Editing a Minibinder Against a Carboxymuconolactone Decarboxylase Family Protein

The target is a bacterial protein of the carboxymuconolactone decarboxylase family.

Target sequence: MMDFTIHTTDTAPQDSRETLAAVVDKFGFVPNVVGVMAESPALLKAYATLSSLFEETSLTPTERNVVILAISATNACSYCVAAHSVGATMQKVPADVIEALRSGRPLSDGKLEALRRLAAAIVETRGYPKDDVVRAFLDAGYSRANLLEVIVGVGMKTLSNYTNHIAETPLDDAFQPARWSEPAET

Starting binder sequence: QKFIKNRSNYEEGAKMALFMGPDVKDFDEDEIEEFLEEILEILKELYGEDFDVTVEDLRELADKI

The predicted pose of the binder on its target:
Amino acid sequence: MMDFTIHTTDTAPQDSRETLAAVVDKFGFVPNVVGVMAESPALLKAYATLSSLFEETSLTPTERNVVILAISATNACSYCVAAHSVGATMQKVPADVIEALRSGRPLSDGKLEALRRLAAAIVETRGYPKDDVVRAFLDAGYSRANLLEVIVGVGMKTLSNYTNHIAETPLDDAFQPARWSEPAET
Amino acid sequence: QKFIKNRSNYEEGAKMALFMGPDVKDFDEDEIEEFLEEILEILKELYGEDFDVTVEDLRELADKI
């Protein structure tokens, strides 16, 4: 039904091509969602900028992937859960953490669980997480700056999750081993 | 577990793993070998252990990029 183009560096609007080249330099190829975003240089640049800023936070690679996967699973973005499951594995995020996020189960590490719950709650409530969720996050040792940095992650993944929902982005071959569907409710 | 038999699937995944890893220009031969074996282990975890990609295949791919 959807007629979005998955751009390459050769087909994209001129103003998207520098950003796409940087993506190739970083990942070795252009992931399909990035190729779709390239139709709008503004969306592509916004996503790349937020991704860069999110990587510059004091959150660890494991923590950043917890935030990303929690948000994407909560938004039911099958593309992003698959893609970031692969990325998290390559960044050596423990397999049990990845599987718990994919299954909607609590994480065994209490600090990571507080992070997961905050990220999911912000998405679920559209920015009105309950006070006990916020307090648990701070009590786990995260700062108020970290809370705001989770919000950077929410913005970043909203851009990609919504792009994939609307465009029905096909899953790249590289991400097929981690194919995902939203878990059934219990 | 999913079976991925298409070599192009492995190449995208291998490129991603190589690009997300450290810059190897200052690695000695033993360090490069260890890095490539670590990458192969990750690829076996993701794509299955019965794919026919070797450390030498990864070295050739890394030299192209």

All structures and changes in binding described here come from computation, not from measurement.

1. With tyrosine in place of Gly13, in the binder's first helix, the variant scores level with the template (the best design so far, here the starting binder). Glycine only grazes the target's Met90 and Ala174, whereas the tyrosine ring rests against Ala174. The added contact brings no predicted advantage, and the edit is set aside.

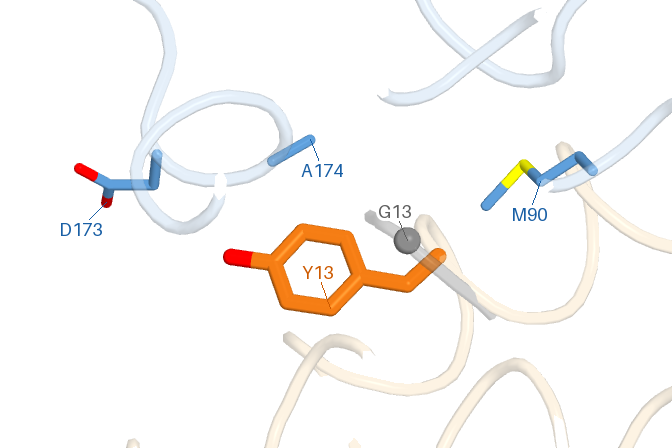
Tyrosine in place of Gly13 near the target's Met90, Asp173 and Ala174, with the old side chain gray, the new one orange and target residues blue. In every panel, a dashed line is a polar contact in that particular model; only those that persist from model to model count as bonds in the text.

2. Methionine in place of Ile4, with arginine in place of Tyr47, scores below the template. Ile4, in a loop, merely brushes the target's Gln176, but Tyr47 lies against the target's Ala174 and Pro177 and hydrogen-bonds to the Ala174 backbone. The variant has no reliably modelled pose. Losing the ring is a plausible cause, though neither edit is tested alone.

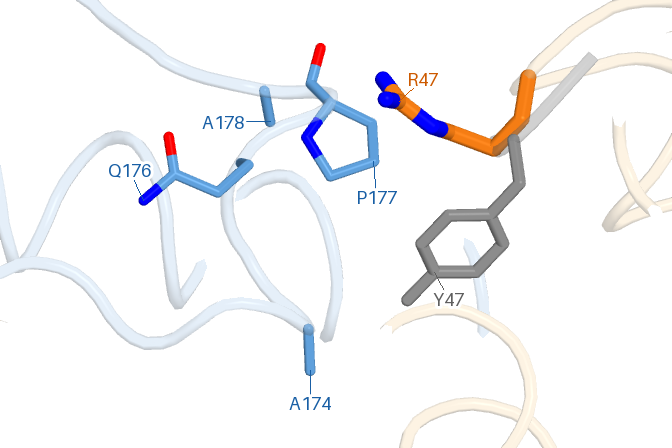
Arginine in place of Tyr47, overlaid on the earlier pose, near the target's Ala174 and Pro177.

3. Tyrosine in place of Leu46, in the third helix, also scores below the template. The leucine nestles against the target's Val86, Thr89 and Met90, a largely nonpolar patch. With tyrosine the binder's placement becomes uncertain, perhaps because a long, rigid ring fits poorly where leucine sits.

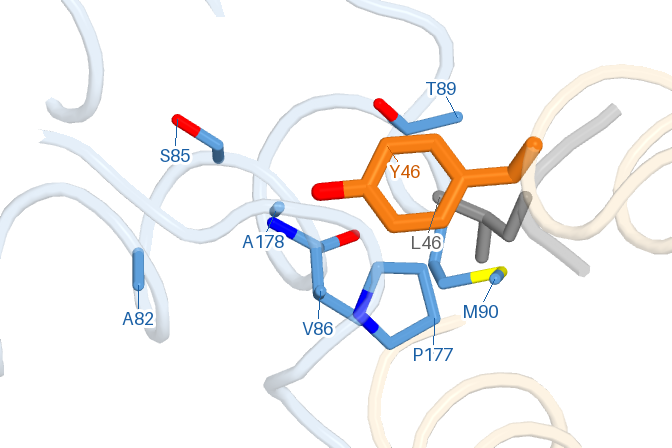
Tyrosine in place of Leu46, beside the target's Val86, Thr89 and Met90.

4. The next variant has alanine in place of Leu46 and histidine in place of Tyr47, and it falls below the template. No dependable pose emerges. Both side chains shrink, so they probably cover less of the target around Met90 and Pro177, but their separate effects are unknown.

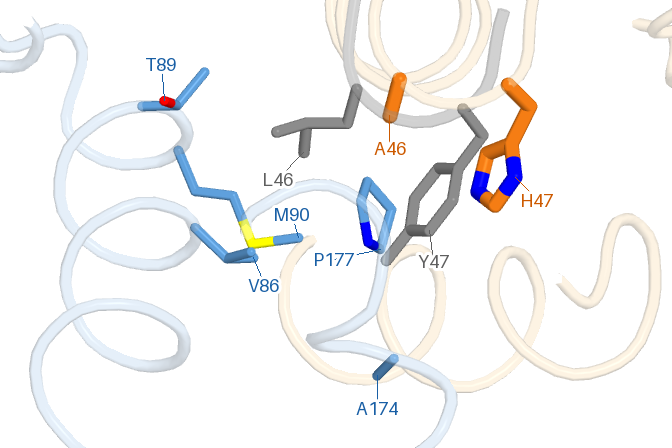
Alanine in place of Leu46 and histidine in place of Tyr47, overlaid on the earlier pose, near the target's Val86, Met90 and Pro177.

5. Combining methionine in place of Lys2 with phenylalanine in place of Leu46 gives a score below the template's. Lys2, in a loop, has only glancing contact with the target's Gln176 and Pro177. The pose is again unresolved, consistent with position 46 needing leucine's shape as well as its hydrophobicity, although the other edit may contribute.

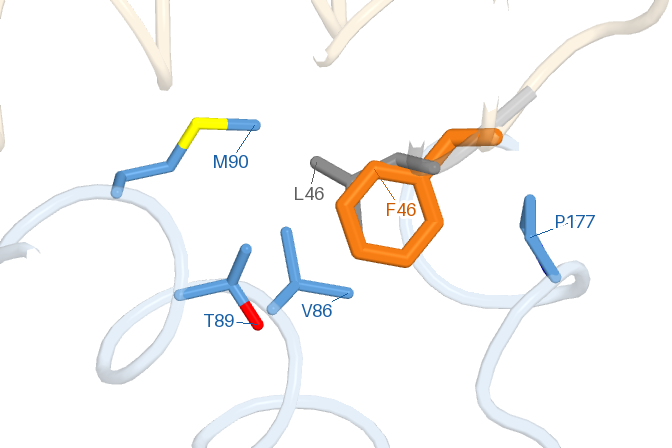
Phenylalanine in place of Leu46, beside the target's Val86, Thr89 and Met90.

6. Glutamine in place of Ile39, in the third helix, scores about the same as the template. The isoleucine makes no lasting contact with the target. The variant cannot be placed with confidence, so the tie says little about what glutamine does here, and Ile39 stays.

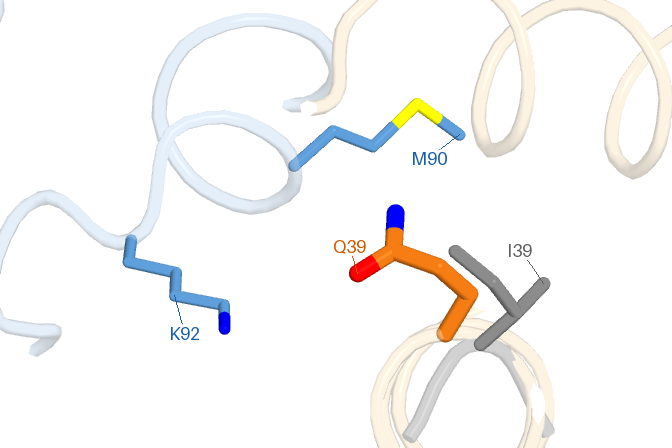
Glutamine in place of Ile39, near the target's Met90 and Lys92.

7. A variant with asparagine in place of Gly21 and asparagine in place of Glu45 scores above the template. In the loop after the first helix, Asn21 hydrogen-bonds to the backbone of the target's Met90, which glycine does not reach. Asn45 gives up the glutamate's faint contact with the target's Thr89 and Ala95. Nearby packing rearranges: the binder's Met16 gains Val86 and its Ile42 gains Thr89, while its Leu46 loses Thr89 and Met90. The new hydrogen bond may explain the gain, but it is not isolated. Both edits enter the template.

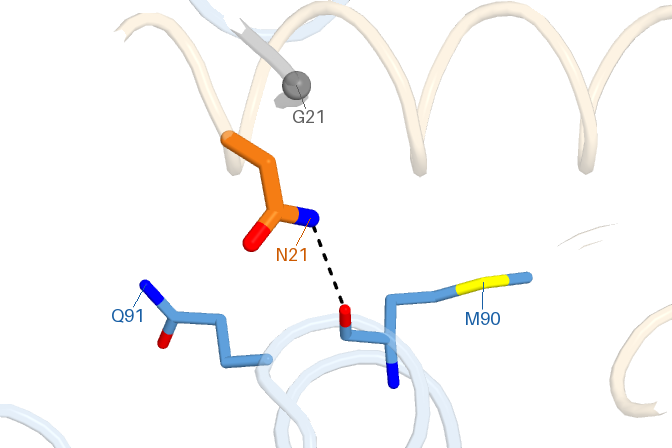
Asparagine in place of Gly21, beside the target's Met90 and Gln91.

8. Tyrosine in place of Met20, together with tryptophan in place of Ile42, scores far below the template. Met20 fits against the target's Gly87 and Gln91, and Ile42 against its Thr89 and Met90. The variant yields no trustworthy pose. Bulky rings may crowd this close-fitting stretch of target helix, though either edit could be responsible.

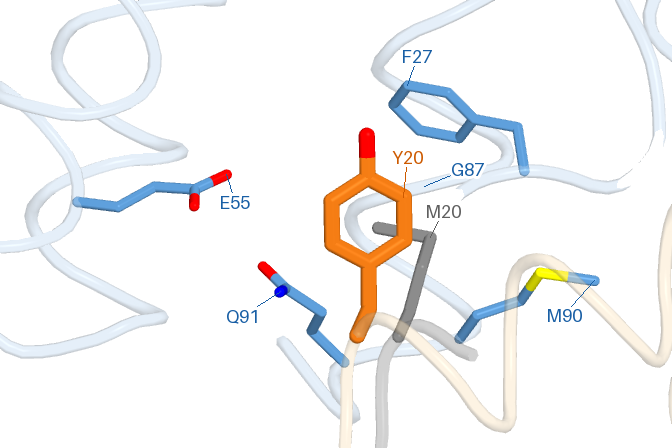
Tyrosine in place of Met20, near the target's Phe27, Gly87, Met90 and Gln91.

9. Glutamine in place of Glu12 and leucine in place of Phe19, both in the first helix, lift the score above the template's. Gln12 settles against the target's Phe29, which the glutamate only skims. Leu19 keeps the phenylalanine's contacts with the target's Lys26 and Phe27 but loses Gly28, and the binder's Met20 now reaches Phe27. A neutral amide may suit the aromatic surface better, or the smaller leucine may allow a closer fit. The pair is carried forward.

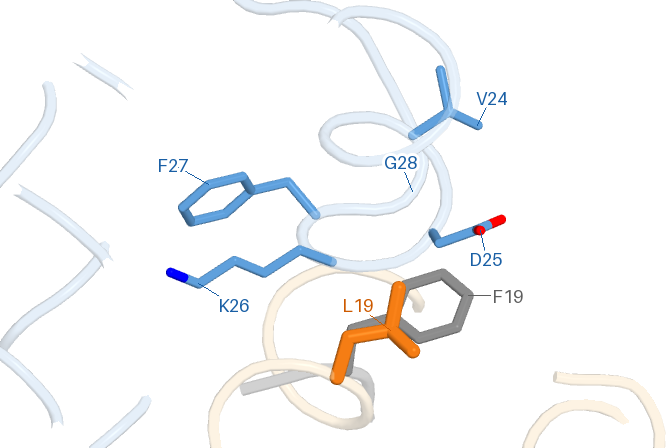
Leucine in place of Phe19, beside the target's Lys26, Phe27 and Gly28.

10. With glutamine in place of Met20, the score drops below the template's. Glutamine retains contact with the target's Phe27 and Gln91 and adds a hydrogen bond to the Lys26 backbone. However, it loses Gly87, and the binder's Met16 trades Phe29 for Met90. The extra bond apparently does not repay the loss of methionine's flexible, nonpolar packing.

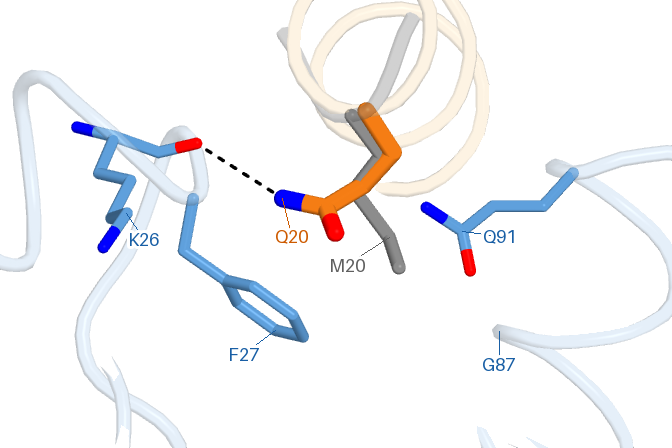
Glutamine in place of Met20, among the target's Lys26, Phe27, Gly87 and Gln91.

11. Tyrosine in place of Gly13, tried on the current template, scores far above it. As in variant 1, the ring meets the target's Ala174. This time the binder's Met16 also exchanges Val86 for Met90, and its Leu46 regains Thr89 and Met90. The edits adopted since the first attempt seem to let the tyrosine support tighter packing around Met90, a reminder that an edit's value depends on its background. Tyr13 joins the template.

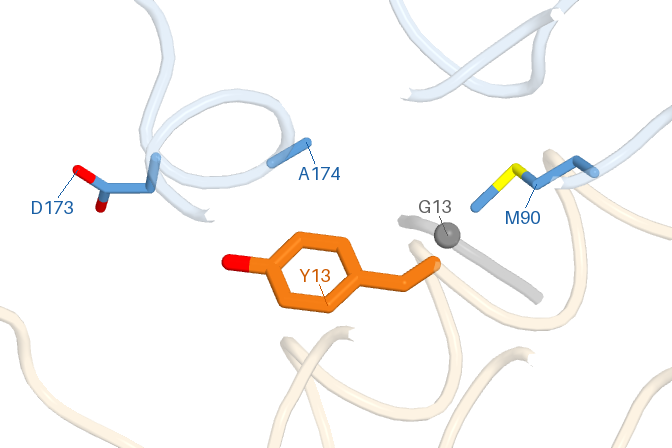
Tyrosine in place of Gly13, near the target's Met90, Asp173 and Ala174.

12. On this template, glutamine in place of Ile39 scores far below. Either side chain only just reaches the target's Met90, yet the binder shifts. It gains contacts with the target's Asp173 and Ala174, but loses the hydrogen bonds from Met20 and Asn21 to the target's Gln91 and Met90, along with Leu46's packing on Met90. Isoleucine may brace the binder in its present pose, a role that could have mattered less in variant 6.

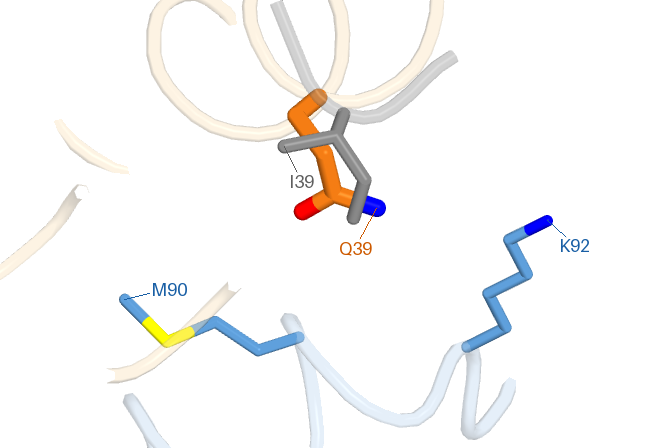
Glutamine in place of Ile39, near the target's Met90 and Lys92.

13. Glutamine in place of Asn9, with glutamate in place of Asp23, leaves the score essentially unchanged. The longer Gln9 hydrogen-bonds to the target's Asp173, and the binder's Phe3 picks up Pro177, while position 23, in the second helix, stays out of contact. The new bond may do little more than replace bonds to water. Neither edit is kept.

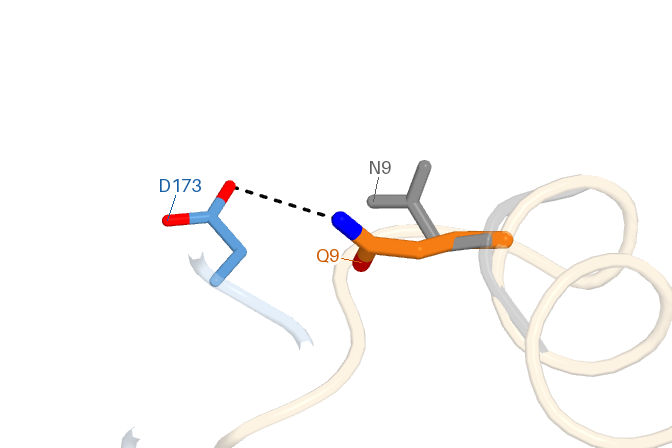
Glutamine in place of Asn9, beside the target's Asp173.

14. The variant carrying tyrosine in place of Phe3 and glutamine in place of Ile39 lands far below the template. Phe3, in a loop, leans on the target's Asp173 and Gln176, whereas tyrosine only brushes Gln176. Gln39 has no steady target contact, and the binder's Leu46 loses Thr89. Since Gln39 alone causes a large drop, the tyrosine's share is unclear.

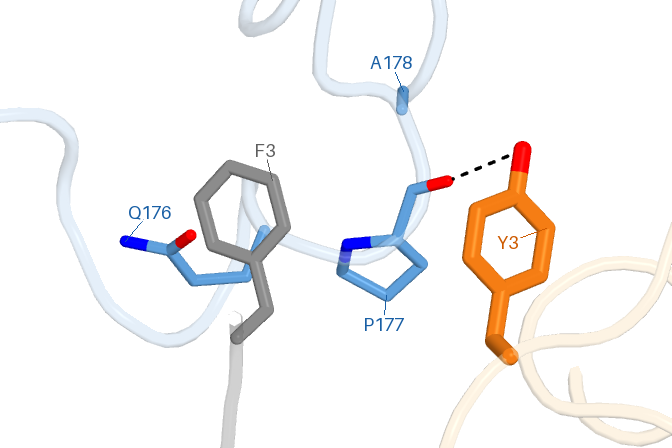
Tyrosine in place of Phe3, with the old binder overlaid on the new pose, near the target's Gln176 and Pro177.

15. Lysine in place of Glu38, in the third helix, puts the score far below the template's. The glutamate forms a salt bridge with the target's Lys92, and the variant has no well-defined pose. Reversing the charge probably turns that attraction into repulsion.

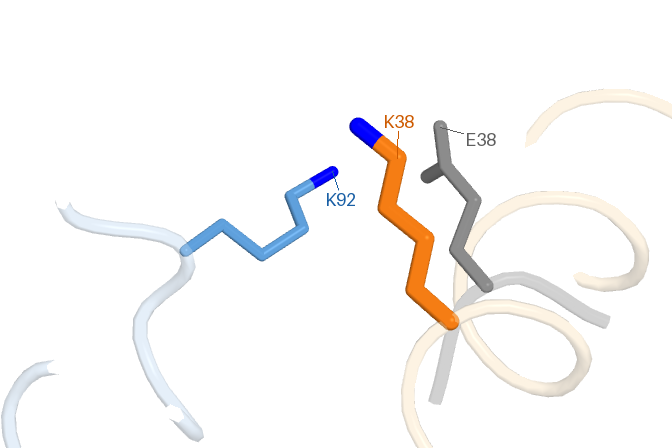
Lysine in place of Glu38, overlaid on the earlier pose, near the target's Lys92.

16. Pairing glutamate in place of Asp23 with glutamine in place of Ile39 scores below the template. Position 23 remains away from the target, while Gln39 now hydrogen-bonds to the backbone of the target's Met90. That bond appears not to make up for the isoleucine, and the contacts do not establish why the drop is smaller than in variant 12.

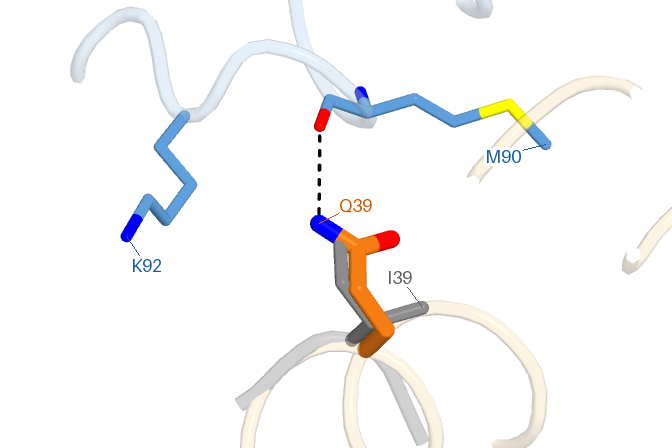
Glutamine in place of Ile39, near the target's Met90 and Lys92.

17. Valine in place of Ile42 scores far below the template. One carbon shorter, it no longer reaches the target's Thr89. The binder shifts and makes new contacts with the target's Asp173, Met90 and Pro177, but its Met20 leaves Gly87, and the hydrogen bonds of Met20 and Asn21 break. Isoleucine's reach seems to keep the binder seated.

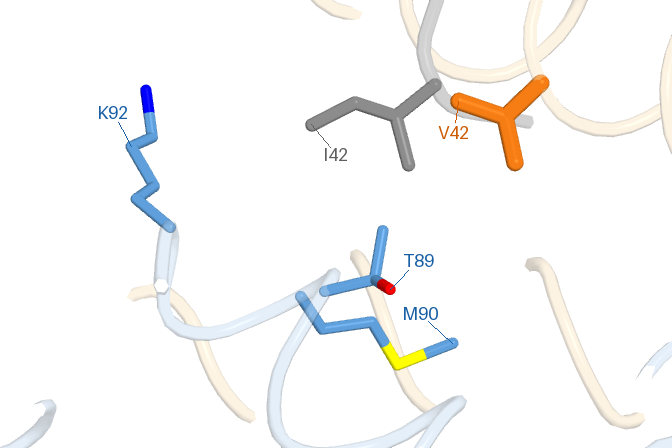
Valine in place of Ile42, near the target's Thr89, Met90 and Lys92.

18. With isoleucine in place of Leu46, the variant scores far below the template. Leucine lies against the target's Thr89 and Met90, whereas its isomer gives no reliable pose. The two are equal in size, so branching next to the backbone probably spoils the fit or the helix.

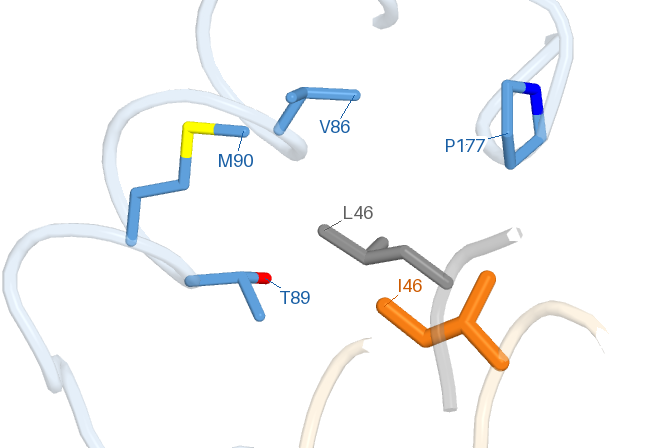
Isoleucine in place of Leu46, overlaid on the earlier pose, near the target's Val86, Thr89 and Met90.

The best design is variant 11, which scores far above the starting binder and has a confidently predicted interface. It carries glutamine in place of Glu12, tyrosine in place of Gly13, leucine in place of Phe19, and asparagine in place of both Gly21 and Glu45.

Final binder sequence: QKFIKNRSNYEQYAKMALLMNPDVKDFDEDEIEEFLEEILEILKNLYGEDFDVTVEDLRELADKI

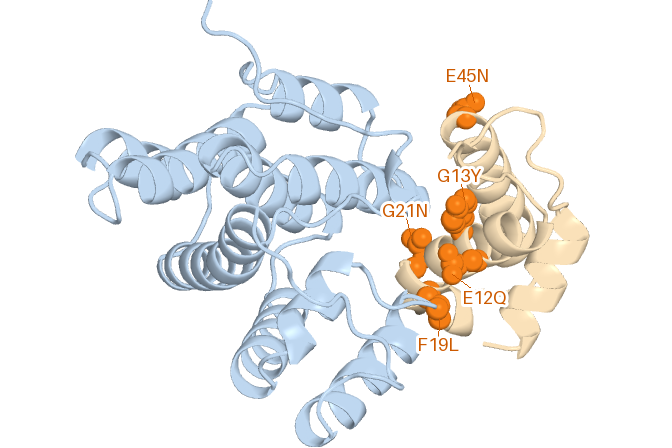
The final complex, with the target pale blue, the binder pale orange and the side chains that differ from the start as orange spheres.

The predictions favor a binder that surrounds the target's Met90 with nonpolar side chains, here Met16, Ala17, Met20, Leu46 and Tyr47. The adjacent Thr89 is best met by isoleucine at binder position 42 and leucine at 46, with isoleucine at 39 apparently supporting the pose. Polar anchors complete this region: Asn21 bonds to the target's Met90 backbone, the Met20 backbone bonds to its Gln91, and the acidic Glu38 pairs with its Lys92.

On the flanks, the predictions favor tyrosines at binder positions 13 and 47 against the target's Ala174, the first paying off only after other edits. Gln12 and Leu19, adopted together, cover the target's Phe29 and its Lys26 and Phe27, respectively.

The predictions disfavor a positive charge at binder position 38, glutamine at 20 or, in the later template, at 39, a shorter side chain at 42, and every replacement tried for Leu46. An added hydrogen bond is not expected to help if it costs well-fitted nonpolar packing.